# Fitting a minibinder to an acyl carrier protein

A serine in an Asp-Ser-Met motif marks this site on an acyl carrier protein from Alphaproteobacteria. Such proteins typically use that serine to hold the arm that carries growing acyl chains. All structures and binding outcomes here come from computation, and none from experiment.

Target: MTLDDFLEELLDLLQRDDAILPEMKLEDIEEWDSMARLSFMSFLDADFGVNISNDQLVACETVLDLIAFAKDKLL

Starting binder: SEEERFEEIVEEIREIMEELLMLVQSEPVDFEKIERLLEKLERIIDELEELLEEDEGGDEETSREYRRVFRFARRFYRRIKERLRRLREARQ

The binder has 92 residues and meets the target with its first and third helices. Each step swaps one or more binder residues in the running best, which begins as the starting design.

## The middle of the interface

How does the L21->Y variant bind compared with the running best? L21, on helix 1, rests against target L38, M41 and S42.

Prediction: It binds about as well, so L21 stays. Tyrosine gives up L38 but hydrogen-bonds to the backbone of target I52, perhaps an even trade.

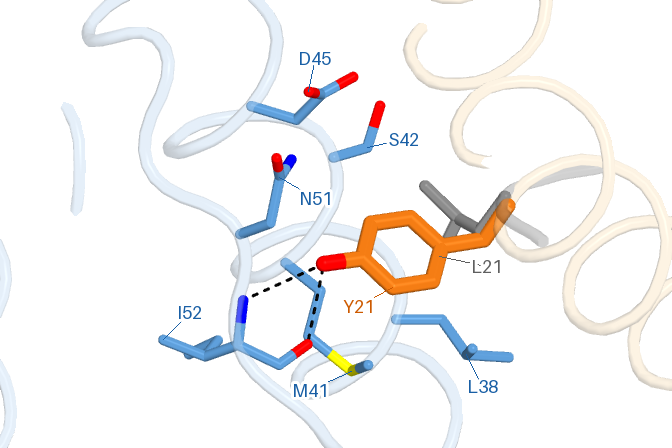
L21->Y near target L38, M41, S42 and I52, with the old side chain gray, the new one orange and target residues blue. The close-ups each come from a single predicted structure, whose polar contacts are dashed; some don't hold up in repeat predictions, and the text doesn't count them.

Does binding rise after F72->H? F72, on helix 3, lies against target M35, A36 and S39.

Prediction: Yes, it rises, and H72 is carried forward. Histidine still meets M35 and A36, reaches target L13, and hydrogen-bonds to target Q15 and S39. A ring with polar atoms probably suits this mixture of greasy and polar neighbours.

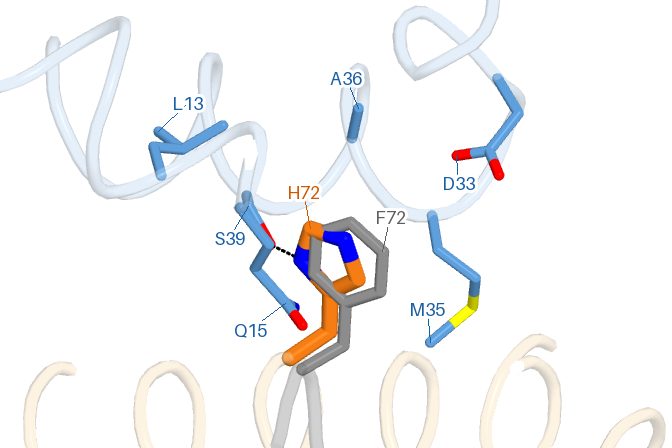
F72->H among target L13, Q15, M35, A36 and S39.

## Along helix 3 and across to helix 1

Good or bad for binding: R71->H + F76->Y + R86->Y? On helix 3, R71 hydrogen-bonds to target Q15, F76 leans on target S42, and R86 grazes target A46.

Prediction: Very bad, and none is kept. H71 touches Q15 without the hydrogen bond, Y76 spreads over target L38, S39 and S42, and Y86 finds no lasting partner. The lost bond or the new hydroxyl at 76 could contribute, but this step cannot separate them.

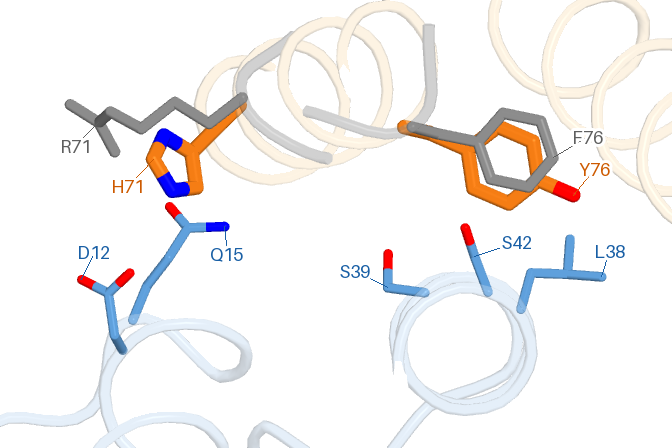
F76->Y and R71->H beside target Q15, L38, S39 and S42.

How would Q25->N + R68->Y + R86->D change engagement with the target? Q25, on helix 1, touches target N51, and R86 skims A46. R68, on helix 3, forms a salt bridge with target D33 and hydrogen-bonds to the backbone at target L14 and E31.

Prediction: Engagement weakens, so the set is dropped. Y68 replaces the salt bridge with a hydrogen bond and loses L14, N25 hardly reaches the target, and D86 makes no stable contact. Removing positive charge near an acidic surface may be part of the cost.

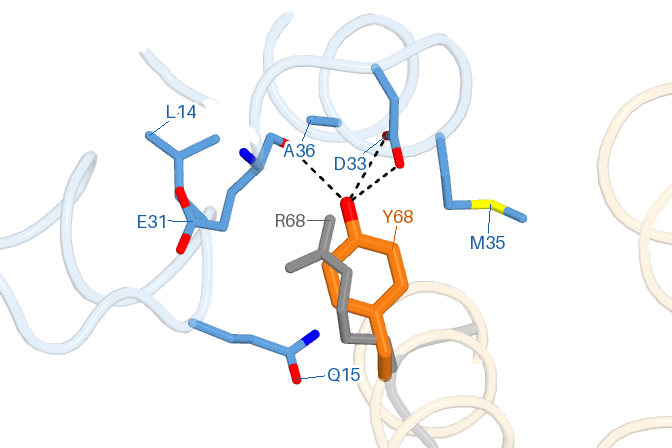
R68->Y near target L14, Q15, E31 and D33.

How is binding affected by M17->L + E18->Q + R67->L? On helix 1, M17 covers target M35 and L38, and E18 touches L38. R67, on helix 3, only brushes target Q15.

Prediction: Negatively, and the running best stands. Q18 and L67 sit much like their predecessors, but L17 loses M35. Branched leucine may lack methionine's reach, though it is not tested alone.

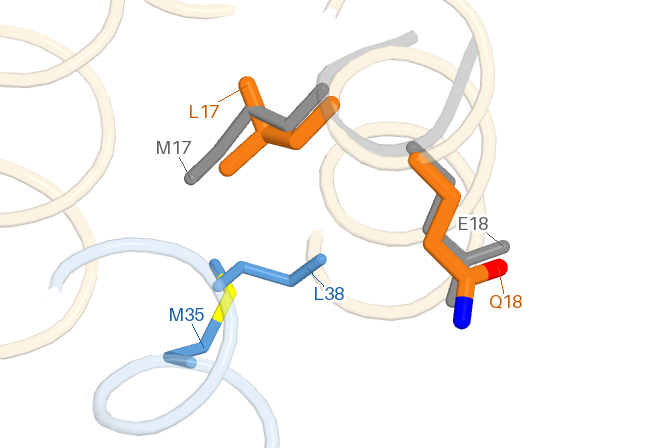
M17->L and E18->Q beside target M35 and L38.

How does the F76->Q variant compare with the running best? The ring of F76 sits against target S42.

Prediction: It binds far more weakly, and F76 stays. No reliable bound arrangement emerges, so there are no new contacts to read. The ring may provide hydrophobic bulk or support for the binder's helices that glutamine cannot.

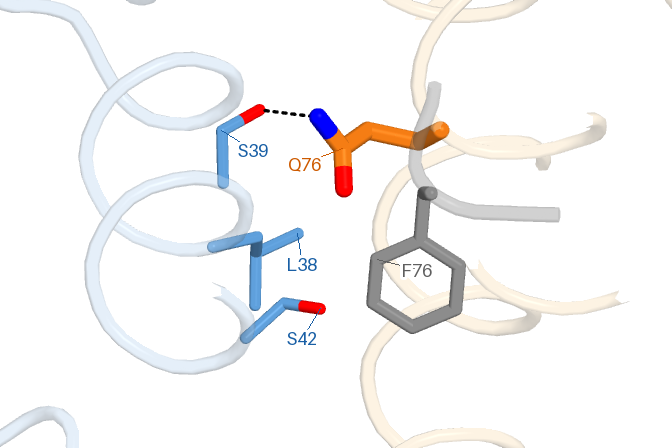
F76->Q with target L38, S39 and S42.

Does binding rise after R14->N + M17->L? R14, on helix 1, lies against target M35, while M17 spans M35 and L38.

Prediction: No, it falls, and both are discarded. N14 makes only glancing contact, and L17 again misses M35. Thinner coverage of that methionine is a plausible cause.

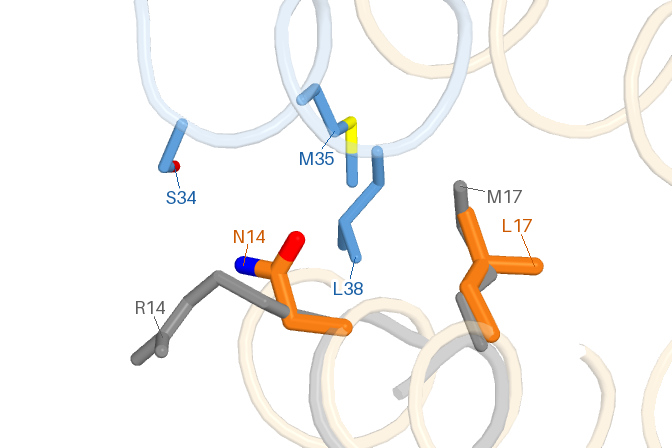
R14->N and M17->L near target S34, M35 and L38.

## Facing the target's acidic residues

Good or bad for binding: R68->A + R83->T? These helix 3 arginines form salt bridges, R68 with target D33 and R83 with target D45.

Prediction: Bad, so both arginines stay. A68 retains just its backbone hydrogen bond to target Q15, and T83 offers D45 a neutral hydrogen bond. The lost charge pairing probably matters, though each swap's share is unknown.

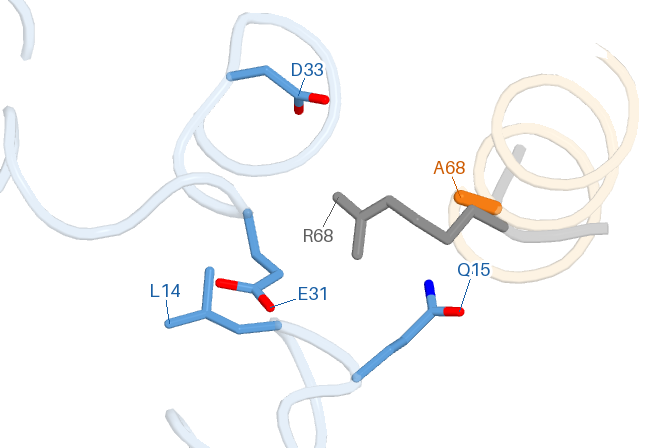
R68->A near target L14, Q15, E31 and D33.

How would R79->Y change engagement? R79, on helix 3, touches target S42 and F43 and hydrogen-bonds to the backbone of target S39.

Prediction: Engagement strengthens, and Y79 joins the running best. Tyrosine lies across target S42, D45 and A46 and hydrogen-bonds to D45. A flat ring tipped with a donor seems to suit these short side chains, even though binder R75 loses its salt bridge to target D12.

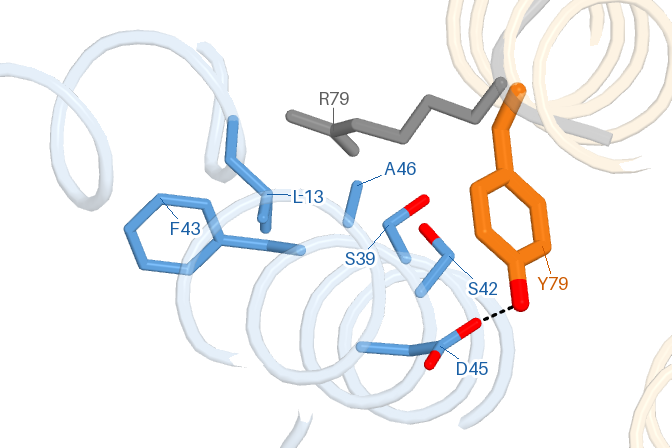
R79->Y among target S39, S42, F43, D45 and A46.

## Along the target's central helix

How is binding affected by F76->Y alone? F76 still rests on target S42, now with Y79 a turn away.

Prediction: Negatively, so phenylalanine remains. Y76 adds contact with target L38, while binder Y79 loses target A46. The hydroxyl may be awkward to accommodate, which would also help explain the earlier triple swap containing it.

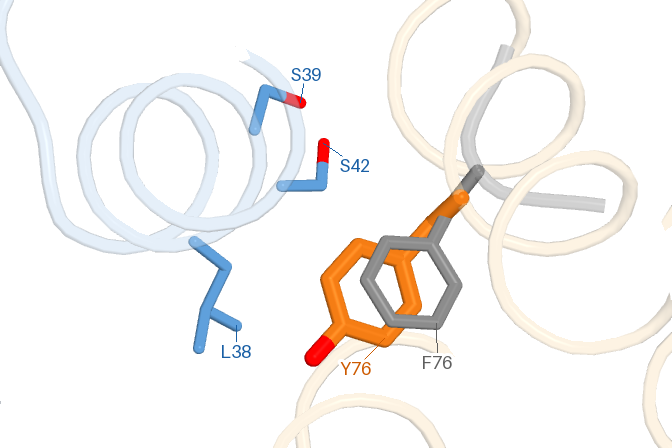
F76->Y beside target L38, S39 and S42.

How does the L21->R variant compare with the running best? L21 now touches target M41.

Prediction: It binds more weakly and is set aside. Arginine keeps M41 and, like the earlier tyrosine, hydrogen-bonds to the backbone of target I52. That bond helps neither variant get ahead, and a charge beside nonpolar M41 may carry an extra cost.

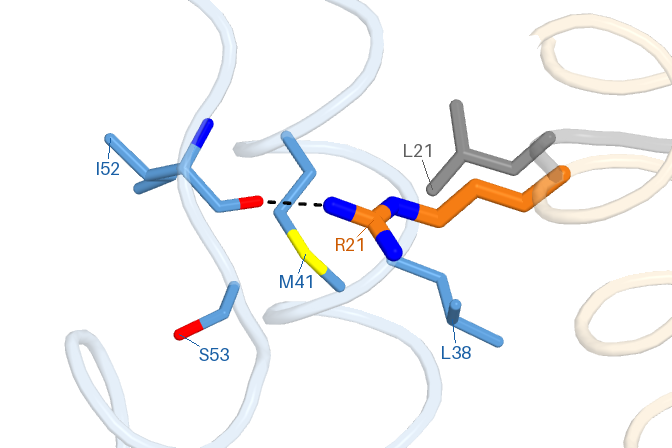
L21->R near target L38, M41 and I52.

Does binding rise after R86->K? R86, late in helix 3, has only a faint contact with target A46.

Prediction: No, it stays about flat, and R86 is retained. Lysine has no regular target partner, so this position probably contributes little.

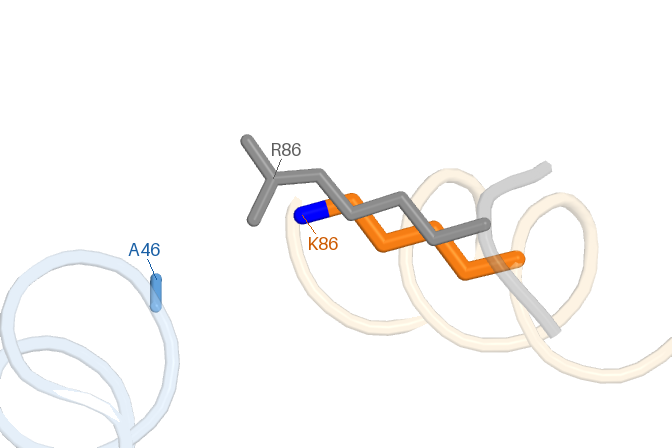
R86->K near target A46.

## The flanks of the site

Good or bad for binding: R14->E + Q25->W? Toward opposite ends of helix 1's contact strip, R14 touches target M35 and Q25 touches target N51.

Prediction: Good, and both are carried forward. E14 keeps M35 and hydrogen-bonds to target S34, the motif serine. W25 covers target M41, D45 and N51 and hydrogen-bonds to D45. Tryptophan offers both a broad surface and a ring NH, but either swap could account for the gain.

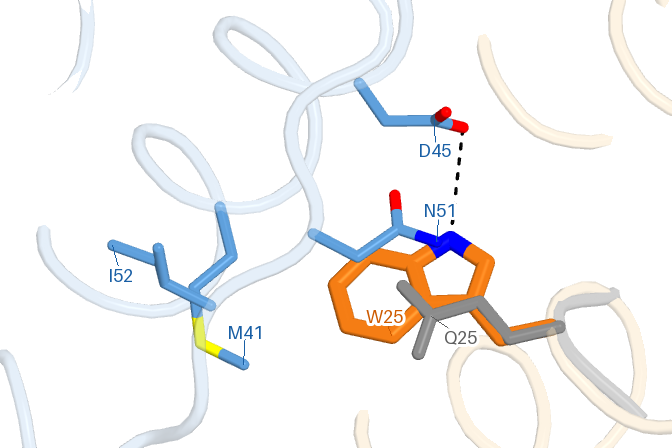
Q25->W among target M41, D45 and N51.

How would I13->L + R67->E + R83->K change engagement? I13, on helix 1, meets target M35, R67 grazes target Q15, and R83 pairs with target D45.

Prediction: Engagement strengthens, and all three are adopted. The new residues keep much the same partners, while binder R71 trades its hydrogen bond to Q15 for a salt bridge with target D12. The contacts do not clearly explain the gain.

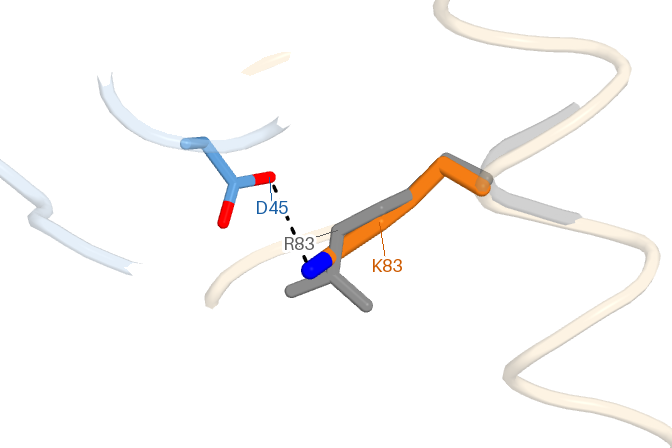
R83->K beside target D45.

## Around target M35 and L38

How is binding affected by E18->D? E18 lies against target L38.

Prediction: Hardly at all, so E18 stays. The shorter aspartate scarcely reaches L38, but binder E14 picks up that contact, perhaps compensating.

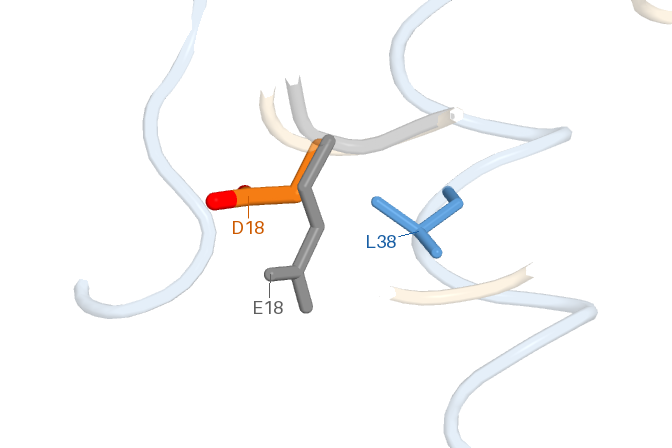
E18->D beside target L38.

How does the H72->L variant compare with the running best? H72 touches target L13, M35 and A36 and hydrogen-bonds to target S39.

Prediction: It binds more weakly, and histidine is kept. Leucine holds on to M35 alone. Since phenylalanine also trails histidine, this spot seems to reward a ring that can hydrogen-bond.

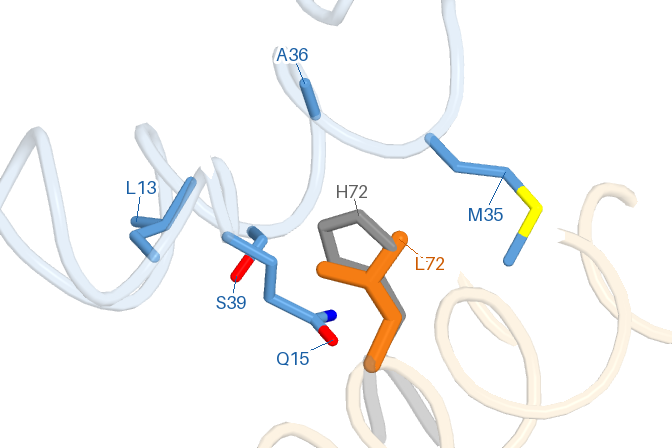
H72->L among target L13, M35, A36 and S39.

Does binding rise after M17->Y + H72->A? M17 covers target M35 and L38, while H72 meets M35 from helix 3 and bonds to target S39.

Prediction: No, it falls sharply, and neither is kept. Y17 retains methionine's partners, but A72 merely brushes S39, and binder L21 and W25 lose target M41. Emptying histidine's place probably hurts, and the bulkier tyrosine may also push helix 1 away.

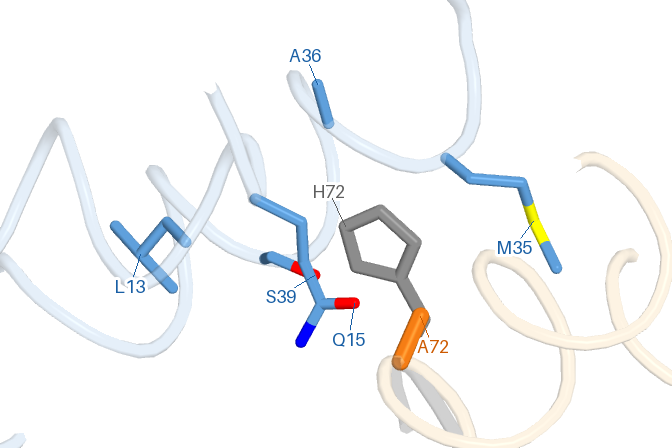
H72->A with target L13, M35, A36 and S39.

Good or bad for binding: E14->Y + F76->I? E14 hydrogen-bonds to target S34 and touches M35, and F76 rests on target S42.

Prediction: Bad, so the running best is unchanged. The binder shifts on the target, with Y14 bonding to target D33 instead of S34 and I76 moving to M35 and L38. Binder W25 loses target D45. Either swap might cause this apparently poorer seating.

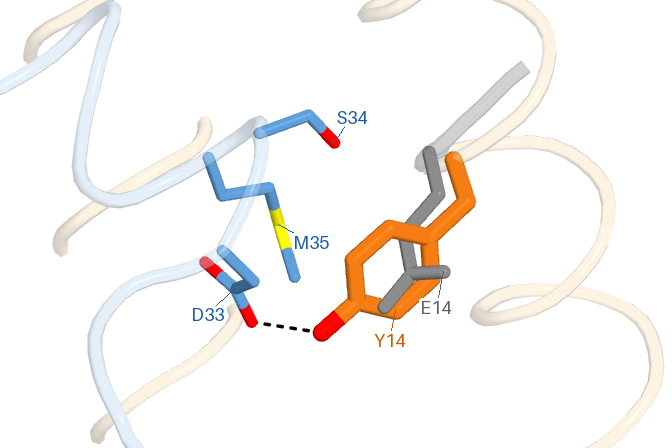
E14->Y near target D33, S34 and M35, with the old binder laid onto the new pose.

How would E14->Q + E67->Y + F76->G change engagement? E14 bonds to target S34, E67 skims target Q15, and F76 lies on target S42.

Prediction: Engagement weakens greatly, and the set is rejected. The binder again sits differently: Q14 lacks the S34 bond, Y67 has no settled contact, G76 hardly meets the target, and W25 leaves D45. Glycine removes the ring and tends to destabilize helices, making it a likely but unproven contributor.

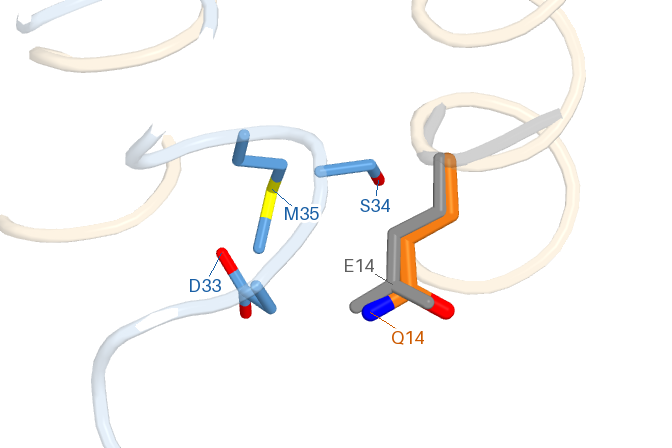
E14->Q near target D33, S34 and M35, with the old binder laid onto the new pose.

## What this target wants

The best design overall carries I13->L + R14->E + Q25->W + R67->E + F72->H + R79->Y + R83->K. It is predicted to bind far better than the start, with a confidently modelled interface.

Final binder: SEEERFEEIVEELEEIMEELLMLVWSEPVDFEKIERLLEKLERIIDELEELLEEDEGGDEETSREYERVFRHARRFYRYIKEKLRRLREARQ

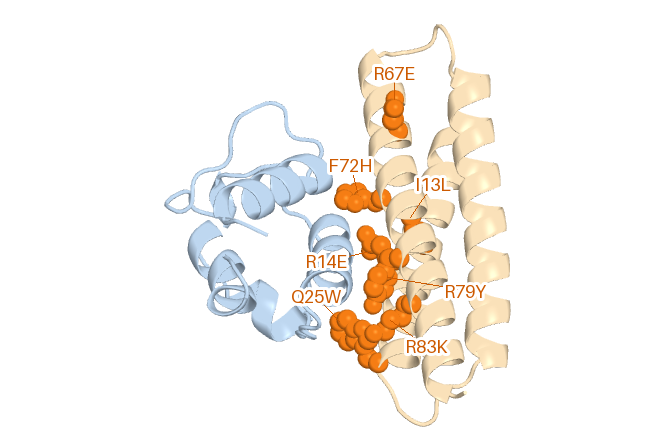
The whole final complex, with the target pale blue, the binder pale orange and side chains that differ from the start as orange spheres.

The predictions favor three rings on the binder's helix 3, each supported by single swaps: histidine at 72, bonding to target S39; phenylalanine at 76, against target S42; and tyrosine at 79, bonding to target D45.

On helix 1, they favor nonpolar cover for target M35, L38 and M41, supplied by binder L13, M17 and L21. E14 at target S34 and W25 at target D45 are favored as a pair. Positive side chains at binder 68, 71 and 83 face target D33, D12 and D45, although their individual value is untested. Positions 18 and 86 tolerate conservative swaps.

The predictions argue against arginine at 21, leucine at 72 and every replacement tried for F76, even tyrosine. Combinations that replace M17 or R68 are also predicted to bind more weakly. An added contact alone is a poor guide here: the favored side chains tend to combine close packing with polar groups only where the target offers a partner.